# Side-chain replacements in a minibinder against a bacterial DUF35 domain-containing protein

The starting design was a 75-residue minibinder modelled against a bacterial DUF35 domain-containing protein.

Target sequence: MSLPVVNYLKLPEGEDPYLEGHKCSNCGSIFLGERNVCSNCFSRDTIEAVKLSNTGKLYSYSIVFRSFPGIDVPYISAIVDLDGGGTVKGNLIDCEPDPEKIKFDMPVEVVFDDALGRKDKDGNSYISYFFKPIS

Starting binder sequence: QKNPDNFSEKFNLAFLGNGYGYVIPDEKVKRFIKDFGAERVRSKLSLLLEEYKSTKDERRRAEILFALEVVRPFL

Structure prediction before any mutation:
Amino acid sequence: MSLPVVNYLKLPEGEDPYLEGHKCSNCGSIFLGERNVCSNCFSRDTIEAVKLSNTGKLYSYSIVFRSFPGIDVPYISAIVDLDGGGTVKGNLIDCEPDPEKIKFDMPVEVVFDDALGRKDKDGNSYISYFFKPIS
Amino acid sequence: QKNPDNFSEKFNLAFLGNGYGYVIPDEKVKRFIKDFGAERVRSKLSLLLEEYKSTKDERRRAEILFALEVVRPFL
Repeated sequence: MSLPVVNYLKLPEGEDPYLEGHKCSNCGSIFLGERNVCSNCFSRDTIEAVKLSNTGKLYSYSIVFRSFPGIDVPYISAIVDLDGGGTVKGNLIDCEPDPEKIKFDMPVEVVFDDALGRKDKDGNSYISYFFKPIS
Repeated sequence: QKNPDNFSEKFNLAFLGNGYGYVIPDEKVKRFIKDFGAERVRSKLSLLLEEYKSTKDERRRAEILFALEVVRPFL
């Protein structure tokens, strides 16, 4: 059985995984966390779930050189503006963790894969999402 | 209906939730300040400093200190 690493990662049975956003119908802001009040315009009960795009552009990043034991370093922690809306943080893979190789605004896609061998206490696997350069 | 600029969301993602194993390129900070303006960034840092003074959450305190250390030199 596979579990999502975060609540906004959806694993529908028999369908492709996707990221879920929560869009305010009053102002258009998109958030990853559920809420009854928009954090941008403060409208109540205007939030609806939407499926986020699997493509976007790299907004910013950090290179992580120290992490918990068992985590391979270095890796790229990226912030991506998804096409159509939503800003998401996640690891950028298939890209050298070198500032000379990472370009702001470069096109990226969202991919879904095993969460690097992570298991819960019952042995269930996790699925995560990653960003990957396009072309 | 106005277009959201995502300042608070992007600030929180960019500079909070990080640790001292993170290396933040100078251009990440410079771009952020260029995009949103120094005054909005200063105001956010002031709010974070007030939170730092009042919270007992050690992880949150460390996150705030990291954000202050990384961002403030560019203001």

The binder's first helix placed Lys10 and Leu13 against target strand residues Tyr59, Ile79, Asp81, Thr87 and Lys89. The following loop paired its backbone with target Ile63 and Phe65, and the second helix covered target Tyr59 to Ser62, Phe104 and Asp105. All structures and binding effects here are model predictions, and experiments might show otherwise.

Each step modified the best design so far and was compared with it. Replacements were carried forward only where stated.

## Step 1: Q1K

Binder Gln1, in the N-terminal loop, grazed target Ser25, Asn26 and Gly28. With lysine there, predicted affinity was essentially unchanged. Lys1 found no lasting contact, suggesting that this terminus contributed little.

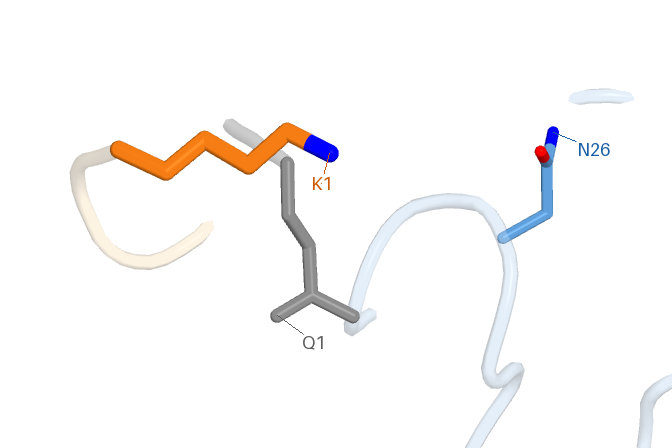
Q1K near target Asn26, with the old binder overlaid on the new pose; in close-ups, old side chains are gray, new ones orange and target residues blue. Each close-up shows one of several predicted models, with close polar atoms joined by dashes; the discussion ignores those that don't recur across predictions.

## Step 2: V23L

Binder Val23, in the loop between the helices, formed a backbone hydrogen bond with target Ile63 and packed against Phe65. Leucine was predicted to boost binding and was carried forward. It kept both interactions and added packing on Ile63. Its longer reach probably covered this hydrophobic patch better, although binder Asn18 lost its hydrogen bond to target Lys89.

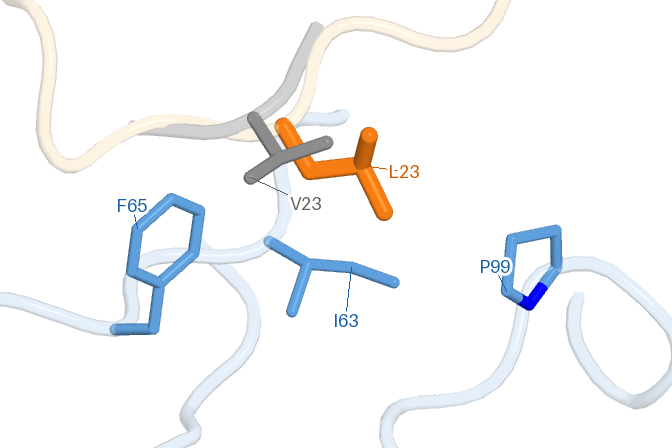
V23L with target Ile63, Phe65 and Pro99.

## Step 3: K2F and Y20P

Both binder residues lay in loops, Lys2 brushing target Cys27 and Tyr20 brushing target Arg66. Computed binding went up, and both replacements were kept. Phe2 had no stable contact and Pro20 stayed marginal, but binder Leu23 now reached target Pro99. Proline may have stiffened the loop favorably, though neither replacement was tested alone.

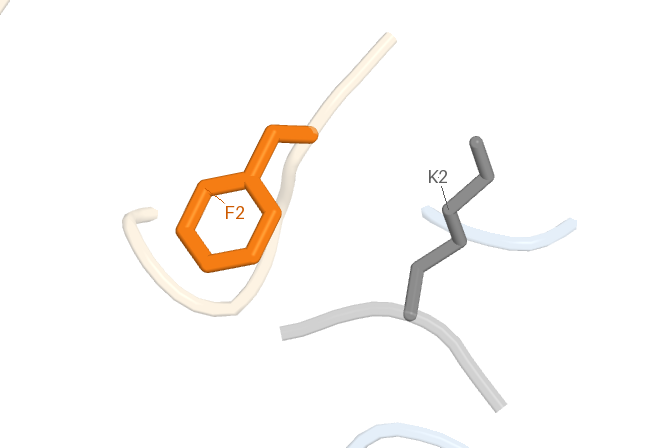
K2F, with the old binder overlaid on the new pose and no target residue near enough to draw.

## Step 4: F2K and P4F

In the binder's N-terminal loop, Phe2 had no persistent partner, while Pro4 lightly touched target Cys27, Ser29 and Asn40. The variant ranked about level. Lys2 remained unengaged, and Phe4 packed on target Ser29, a small polar residue that probably offered an aromatic ring little.

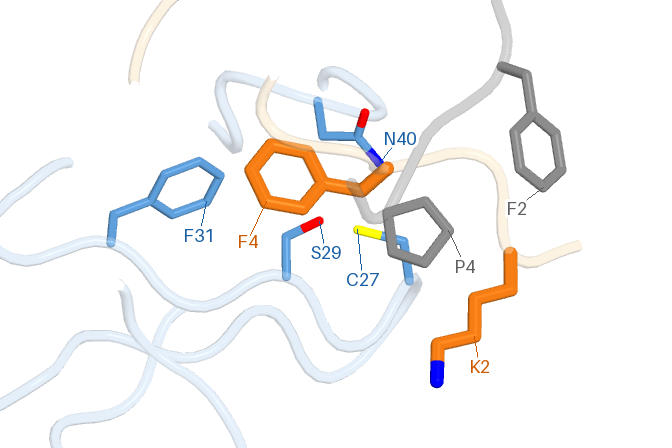
P4F and F2K with target Cys27, Ser29, Phe31 and Asn40.

## Step 5: A14V

Binder Ala14, in the first helix, only just reached target Ile79. Predicted affinity fell sharply with valine. Val14 packed on Ile79, but binder Asp35 lost its packing on target Tyr59. The added bulk may have disturbed the seating of the second helix in this background.

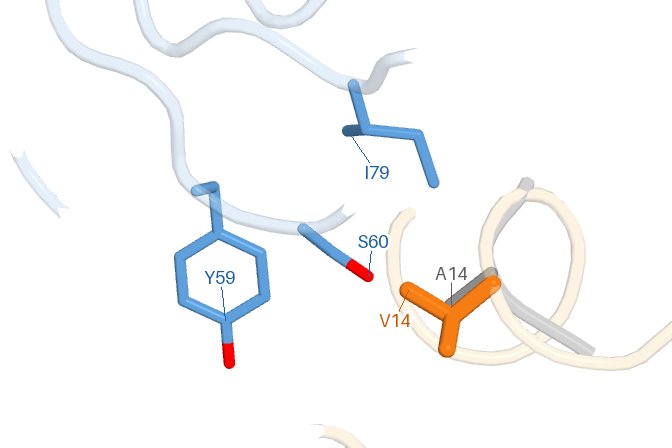
A14V with target Tyr59, Ser60 and Ile79.

## Step 6: S8D and A14V

In the binder's first helix, Ser8 made no steady contact and Ala14 skimmed target Ile79. Together, the replacements left computed binding about the same. Val14 now packed on target Tyr59, Ser60 and Ile79, while binder Leu13 lost Ile79. Asp8 evidently offset the valine's penalty, but it had no lasting target contact to explain how.

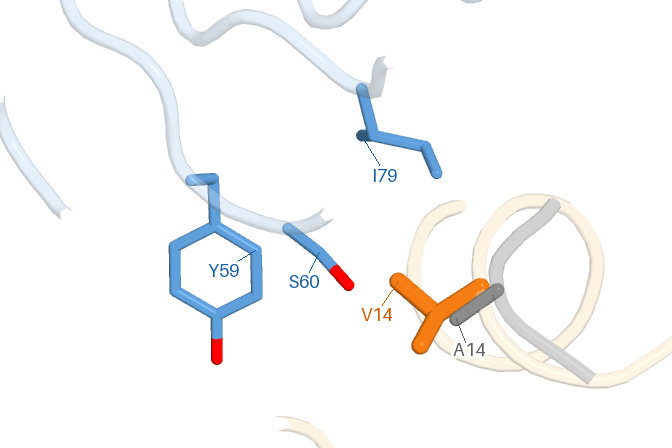
A14V with target Tyr59, Ser60 and Ile79.

## Step 7: N3Y and K28Y

Binder Asn3 grazed target Asn40, and Lys28, in the second helix, hydrogen-bonded to target Ser62. The pair was predicted to diminish binding greatly. Tyr3 was unengaged, whereas Tyr28 packed on target Tyr59, Ser60, Tyr61 and Phe104 and hydrogen-bonded to the Phe104 backbone. Binder Leu23 lost packing on target Ile63 and Pro99. The ring may have crowded the interface despite its new contacts.

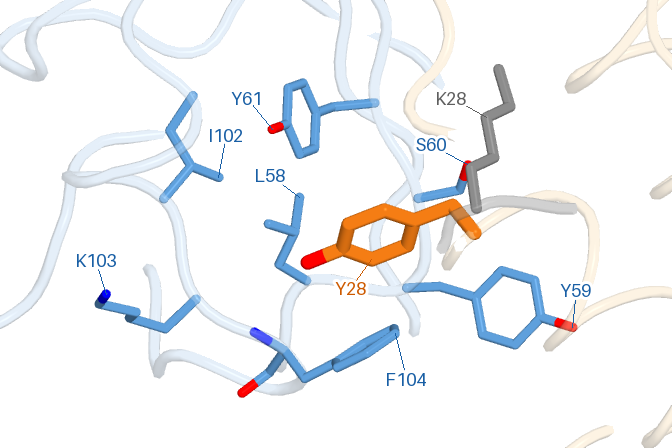
K28Y with target Tyr59, Ser60, Tyr61 and Phe104.

## Step 8: P4F and A14V

Binder Pro4 lay at the fringe of target Cys27, Ser29 and Asn40, and Ala14 at the fringe of Ile79. This combination ranked far lower. Phe4 made no steady contact, and Val14 packed only on Ile79. Binder Asp35 again lost packing on target Tyr59, and Arg31 lost target Phe104 as Lys28 gained it. The resemblance to step 5 suggested the same difficulty accommodating valine.

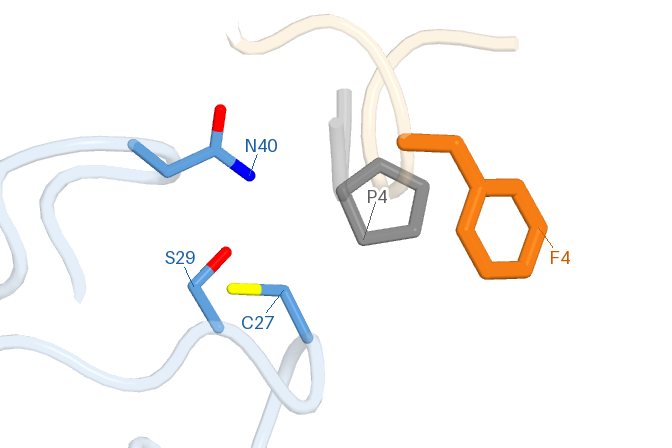
P4F with target Cys27, Ser29 and Asn40.

## Step 9: A14V and K28A

Binder Ala14 had slight contact with target Ile79, and Lys28 donated a hydrogen bond to target Ser62. Predicted affinity rose, and both replacements were carried forward. Val14 packed on target Tyr59, Ser60 and Ile79, and Ala28 on Phe104, although binder Tyr22 and Leu23 shed some packing. Since valine alone had been unfavorable, shortening residue 28 may have let the helices settle around it. K28A was not tested separately.

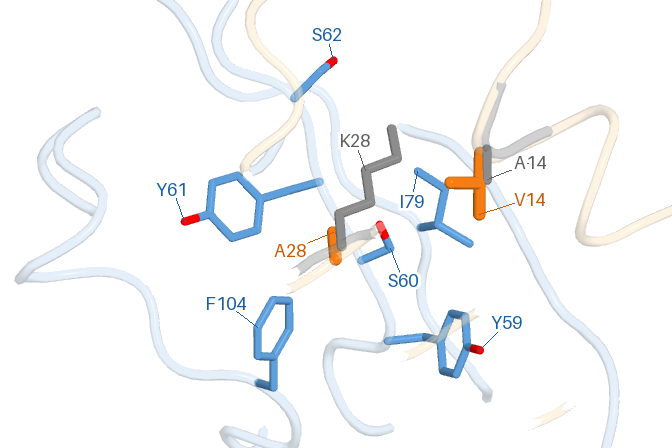
K28A and A14V with target Tyr59, Ser60, Ser62, Ile79 and Phe104.

## Step 10: L13H and F36L

Binder Leu13 packed on target Ile79, Thr87 and Lys89, with a backbone hydrogen bond to Lys89, while Phe36 brushed target Tyr59. Computed binding went down steeply. His13 kept those contacts and added a hydrogen bond to the Thr87 backbone. Leu36 remained peripheral, and binder Asp35 lost packing on Tyr59. Burying a polar ring may have been costly, or the smaller residue 36 may have supported the second helix less well.

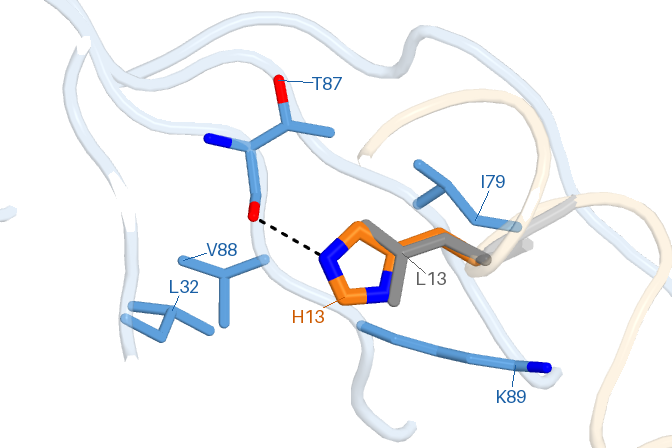
L13H with target Ile79, Thr87 and Lys89.

## Step 11: G21P and R31K

Binder Gly21 paired its backbone with target Phe65. Arg31, in the second helix, packed on target Tyr59 and Phe104, hydrogen-bonded to the Tyr59 backbone and formed a salt bridge with Asp105. The variant ranked much lower. Pro21 packed on target Arg66 but lost the backbone bond, and Lys31 retained only the packing. Lysine's single amino group probably could not replace a guanidinium serving two partners, though proline may have shared the cost.

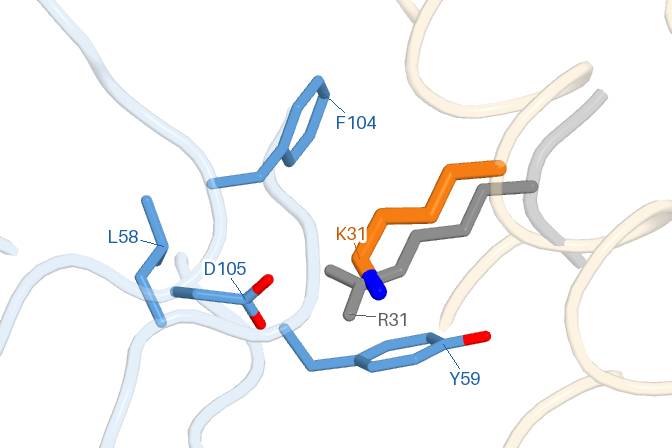
R31K with target Leu58, Tyr59, Phe104 and Asp105.

## Step 12: P4F and P20F

Binder Pro4 now rested on target Gly28 and Ser29, while Pro20 scarcely met Arg66. Two phenylalanines were predicted to diminish binding. Phe4 lost steady contact and Phe20 stayed marginal, although binder Gly21 gained a backbone bond with Arg66. Removing the prolines may have loosened the loops without burying either ring.

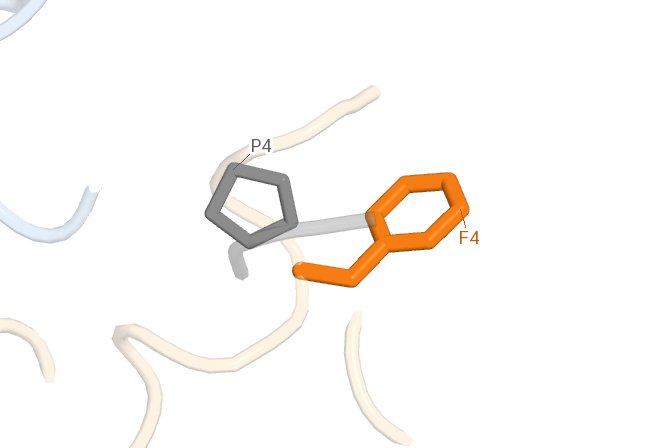
P4F, with the old binder overlaid on the new pose and no target residue within drawing range.

## Step 13: E9L and D35W

Binder Glu9, in the first helix, skirted target Phe31, Leu32 and Arg35. Binder Asp35, in the second, hydrogen-bonded to and packed on target Tyr59. Predicted affinity fell drastically. No reliable binding arrangement emerged, so new contacts could not be assigned. Exchanging a small hydrogen-bond acceptor for bulky tryptophan was a plausible but unisolated cause.

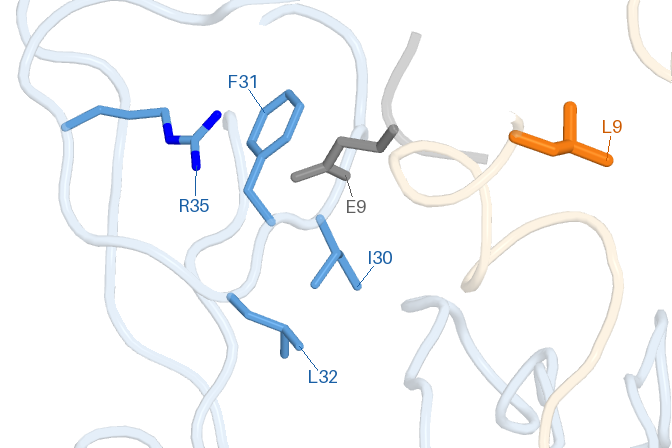
E9L near target Ile30, Phe31, Leu32 and Arg35, with the variant overlaid on the earlier design's pose.

## Step 14: A28I

Binder Ala28 packed against target Phe104. With isoleucine, computed binding went down markedly. Ile28 additionally reached target Ser60 and Tyr61, but binder Asp35 lost packing on Tyr59. As with tyrosine in step 7, a bulky, less flexible side chain may have wedged the helix out of place.

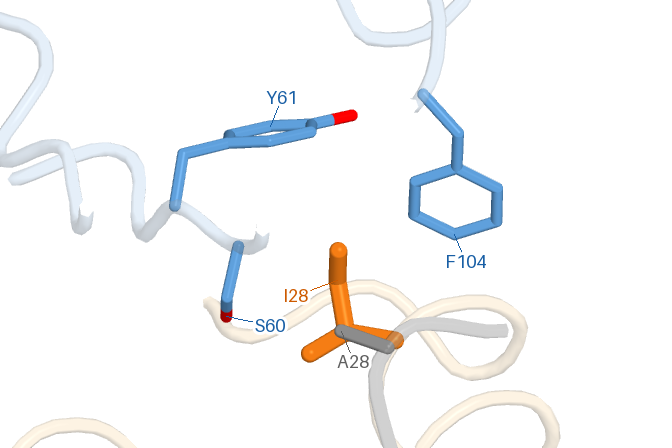
A28I with target Ser60, Tyr61 and Phe104.

## Step 15: P4I and G21P

Binder Pro4 sat on target Gly28 and Ser29, and Gly21 shared a backbone hydrogen bond with Phe65. The design ranked lower. Ile4 retained only Ser29, while Pro21 packed on target Arg66 and this time kept the backbone bond. Lost packing or loop strain could have been responsible. The steeper decline in step 11, which shared G21P, hinted that Arg31 mattered.

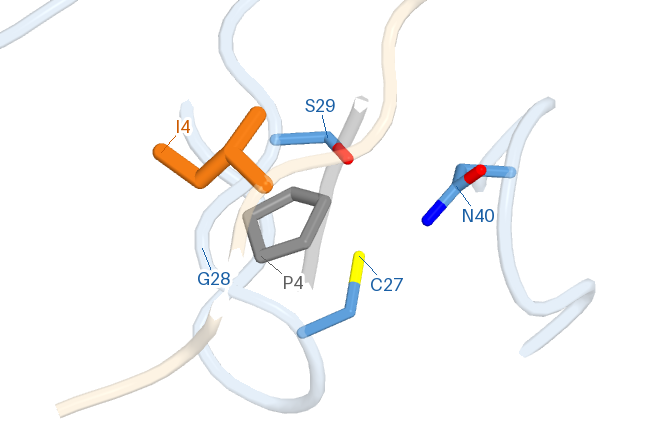
P4I with target Cys27, Gly28, Ser29 and Asn40.

## Step 16: D5T and Y22L

In the binder's loops, Asp5 had no stable partner and Tyr22 packed on target Val64. Predicted affinity fell. Thr5 stayed unengaged and Leu22 kept Val64, while binder Pro4 lost target Ser29. Leucine may have covered the strand less fully than an aromatic ring, but the contacts did not settle the cause.

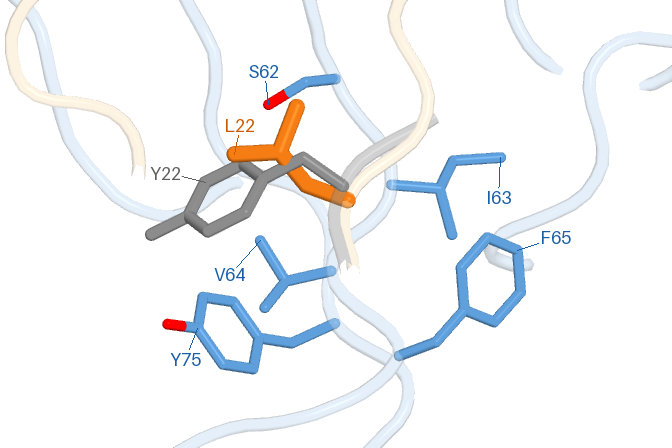
Y22L with target Ser62, Ile63, Val64, Phe65 and Tyr75.

## Step 17: E9M

Binder Glu9 made only glancing contact with target Phe31, Leu32 and Arg35. Methionine had no appreciable effect on computed binding. It merely brushed target Ile30 and Thr87. This tolerance of a hydrophobic residue pointed toward D35W as the likelier problem in step 13.

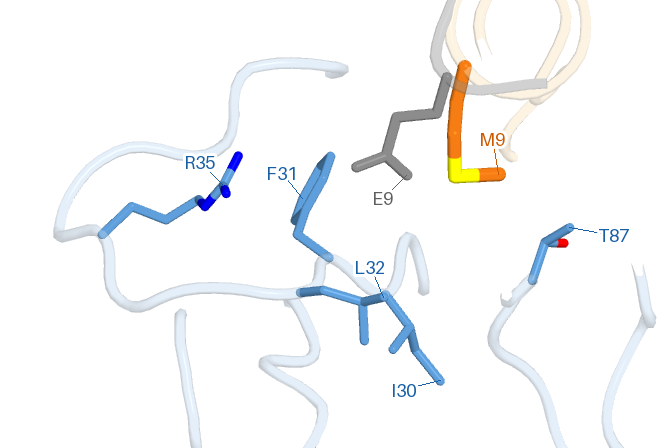
E9M with target Ile30, Phe31, Leu32, Arg35 and Thr87.

## Step 18: P4H and V14L

Binder Pro4 contacted target Gly28 and Ser29, and Val14 packed on Tyr59, Ser60 and Ile79. The variant ranked about the same. His4 packed on target Ser29 and Asn40, Leu14 kept Ser60 and Ile79, and binder Asn6 gained a hydrogen bond to target Thr87. Gains and losses may have balanced.

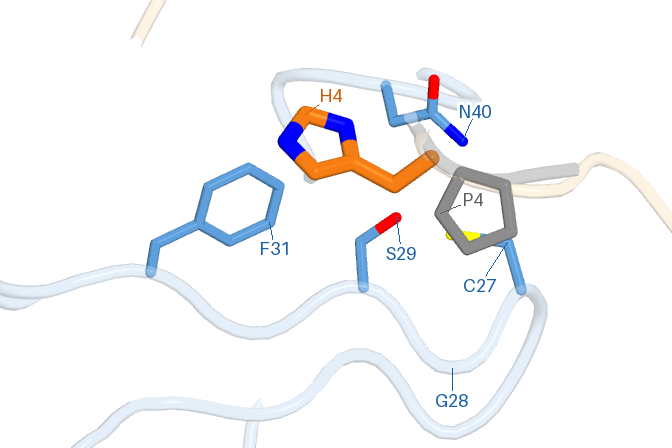
P4H with target Gly28, Ser29 and Asn40.

## Step 19: K10N and L13G

Binder Lys10 packed on target Tyr59 and Thr87 and formed a salt bridge with Asp81, while Leu13 covered target Ile79, Thr87 and Lys89. The replacements were predicted to diminish binding severely. Asn10 only grazed Thr87, and Gly13 kept just the backbone bond to Lys89. Losing both the charge pair and the nonpolar packing probably unseated the first helix, which glycine could also have destabilized.

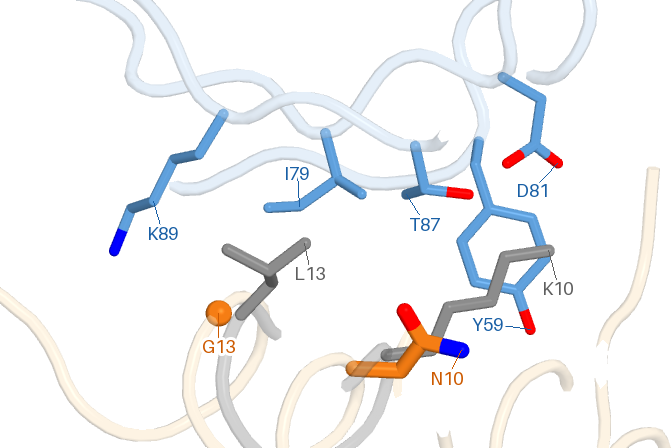
L13G and K10N with target Tyr59, Ile79, Asp81, Thr87 and Lys89.

## Final design and preferences of the target

The best design overall came from step 9 and carried K2F, A14V, Y20P, V23L and K28A. It ranked far higher than the start, with a confidently predicted interface.

Final binder sequence: QFNPDNFSEKFNLVFLGNGPGYLIPDEAVKRFIKDFGAERVRSKLSLLLEEYKSTKDERRRAEILFALEVVRPFL

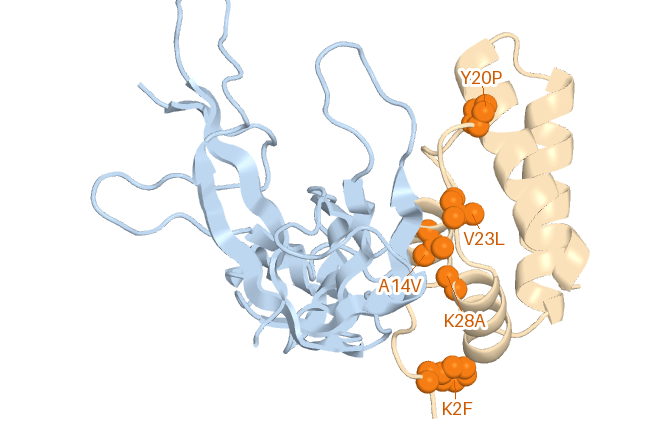
The final complex, with the target pale blue, the binder pale orange and side chains differing from the start as orange spheres.

The predictions favored a binder that surrounded target Tyr59 from both helices. In the first, they favored lysine at position 10 to pair with target Asp81, and aliphatic residues at 13 and 14 over target Ile79. In the second, they favored Arg31 linking the target's Tyr59 backbone to Asp105, with Phe32 and Asp35 against Tyr59. Several of these preferences rested on paired replacements. Valine at 14 was favorable only alongside alanine at 28.

In the binder's connecting loop, the favored residues were Pro20, Gly21, Tyr22 and Leu23, preserving backbone pairing with target Ile63 and Phe65. Binder positions 1, 2 and 9 appeared permissive.

The predictions disfavored bulky residues at binder positions 28 and 35, and variants with histidine or glycine at 13 or proline at 21. Extra local contacts were no guarantee of improvement: every variant that lost binder Asp35's packing on target Tyr59 ranked far lower.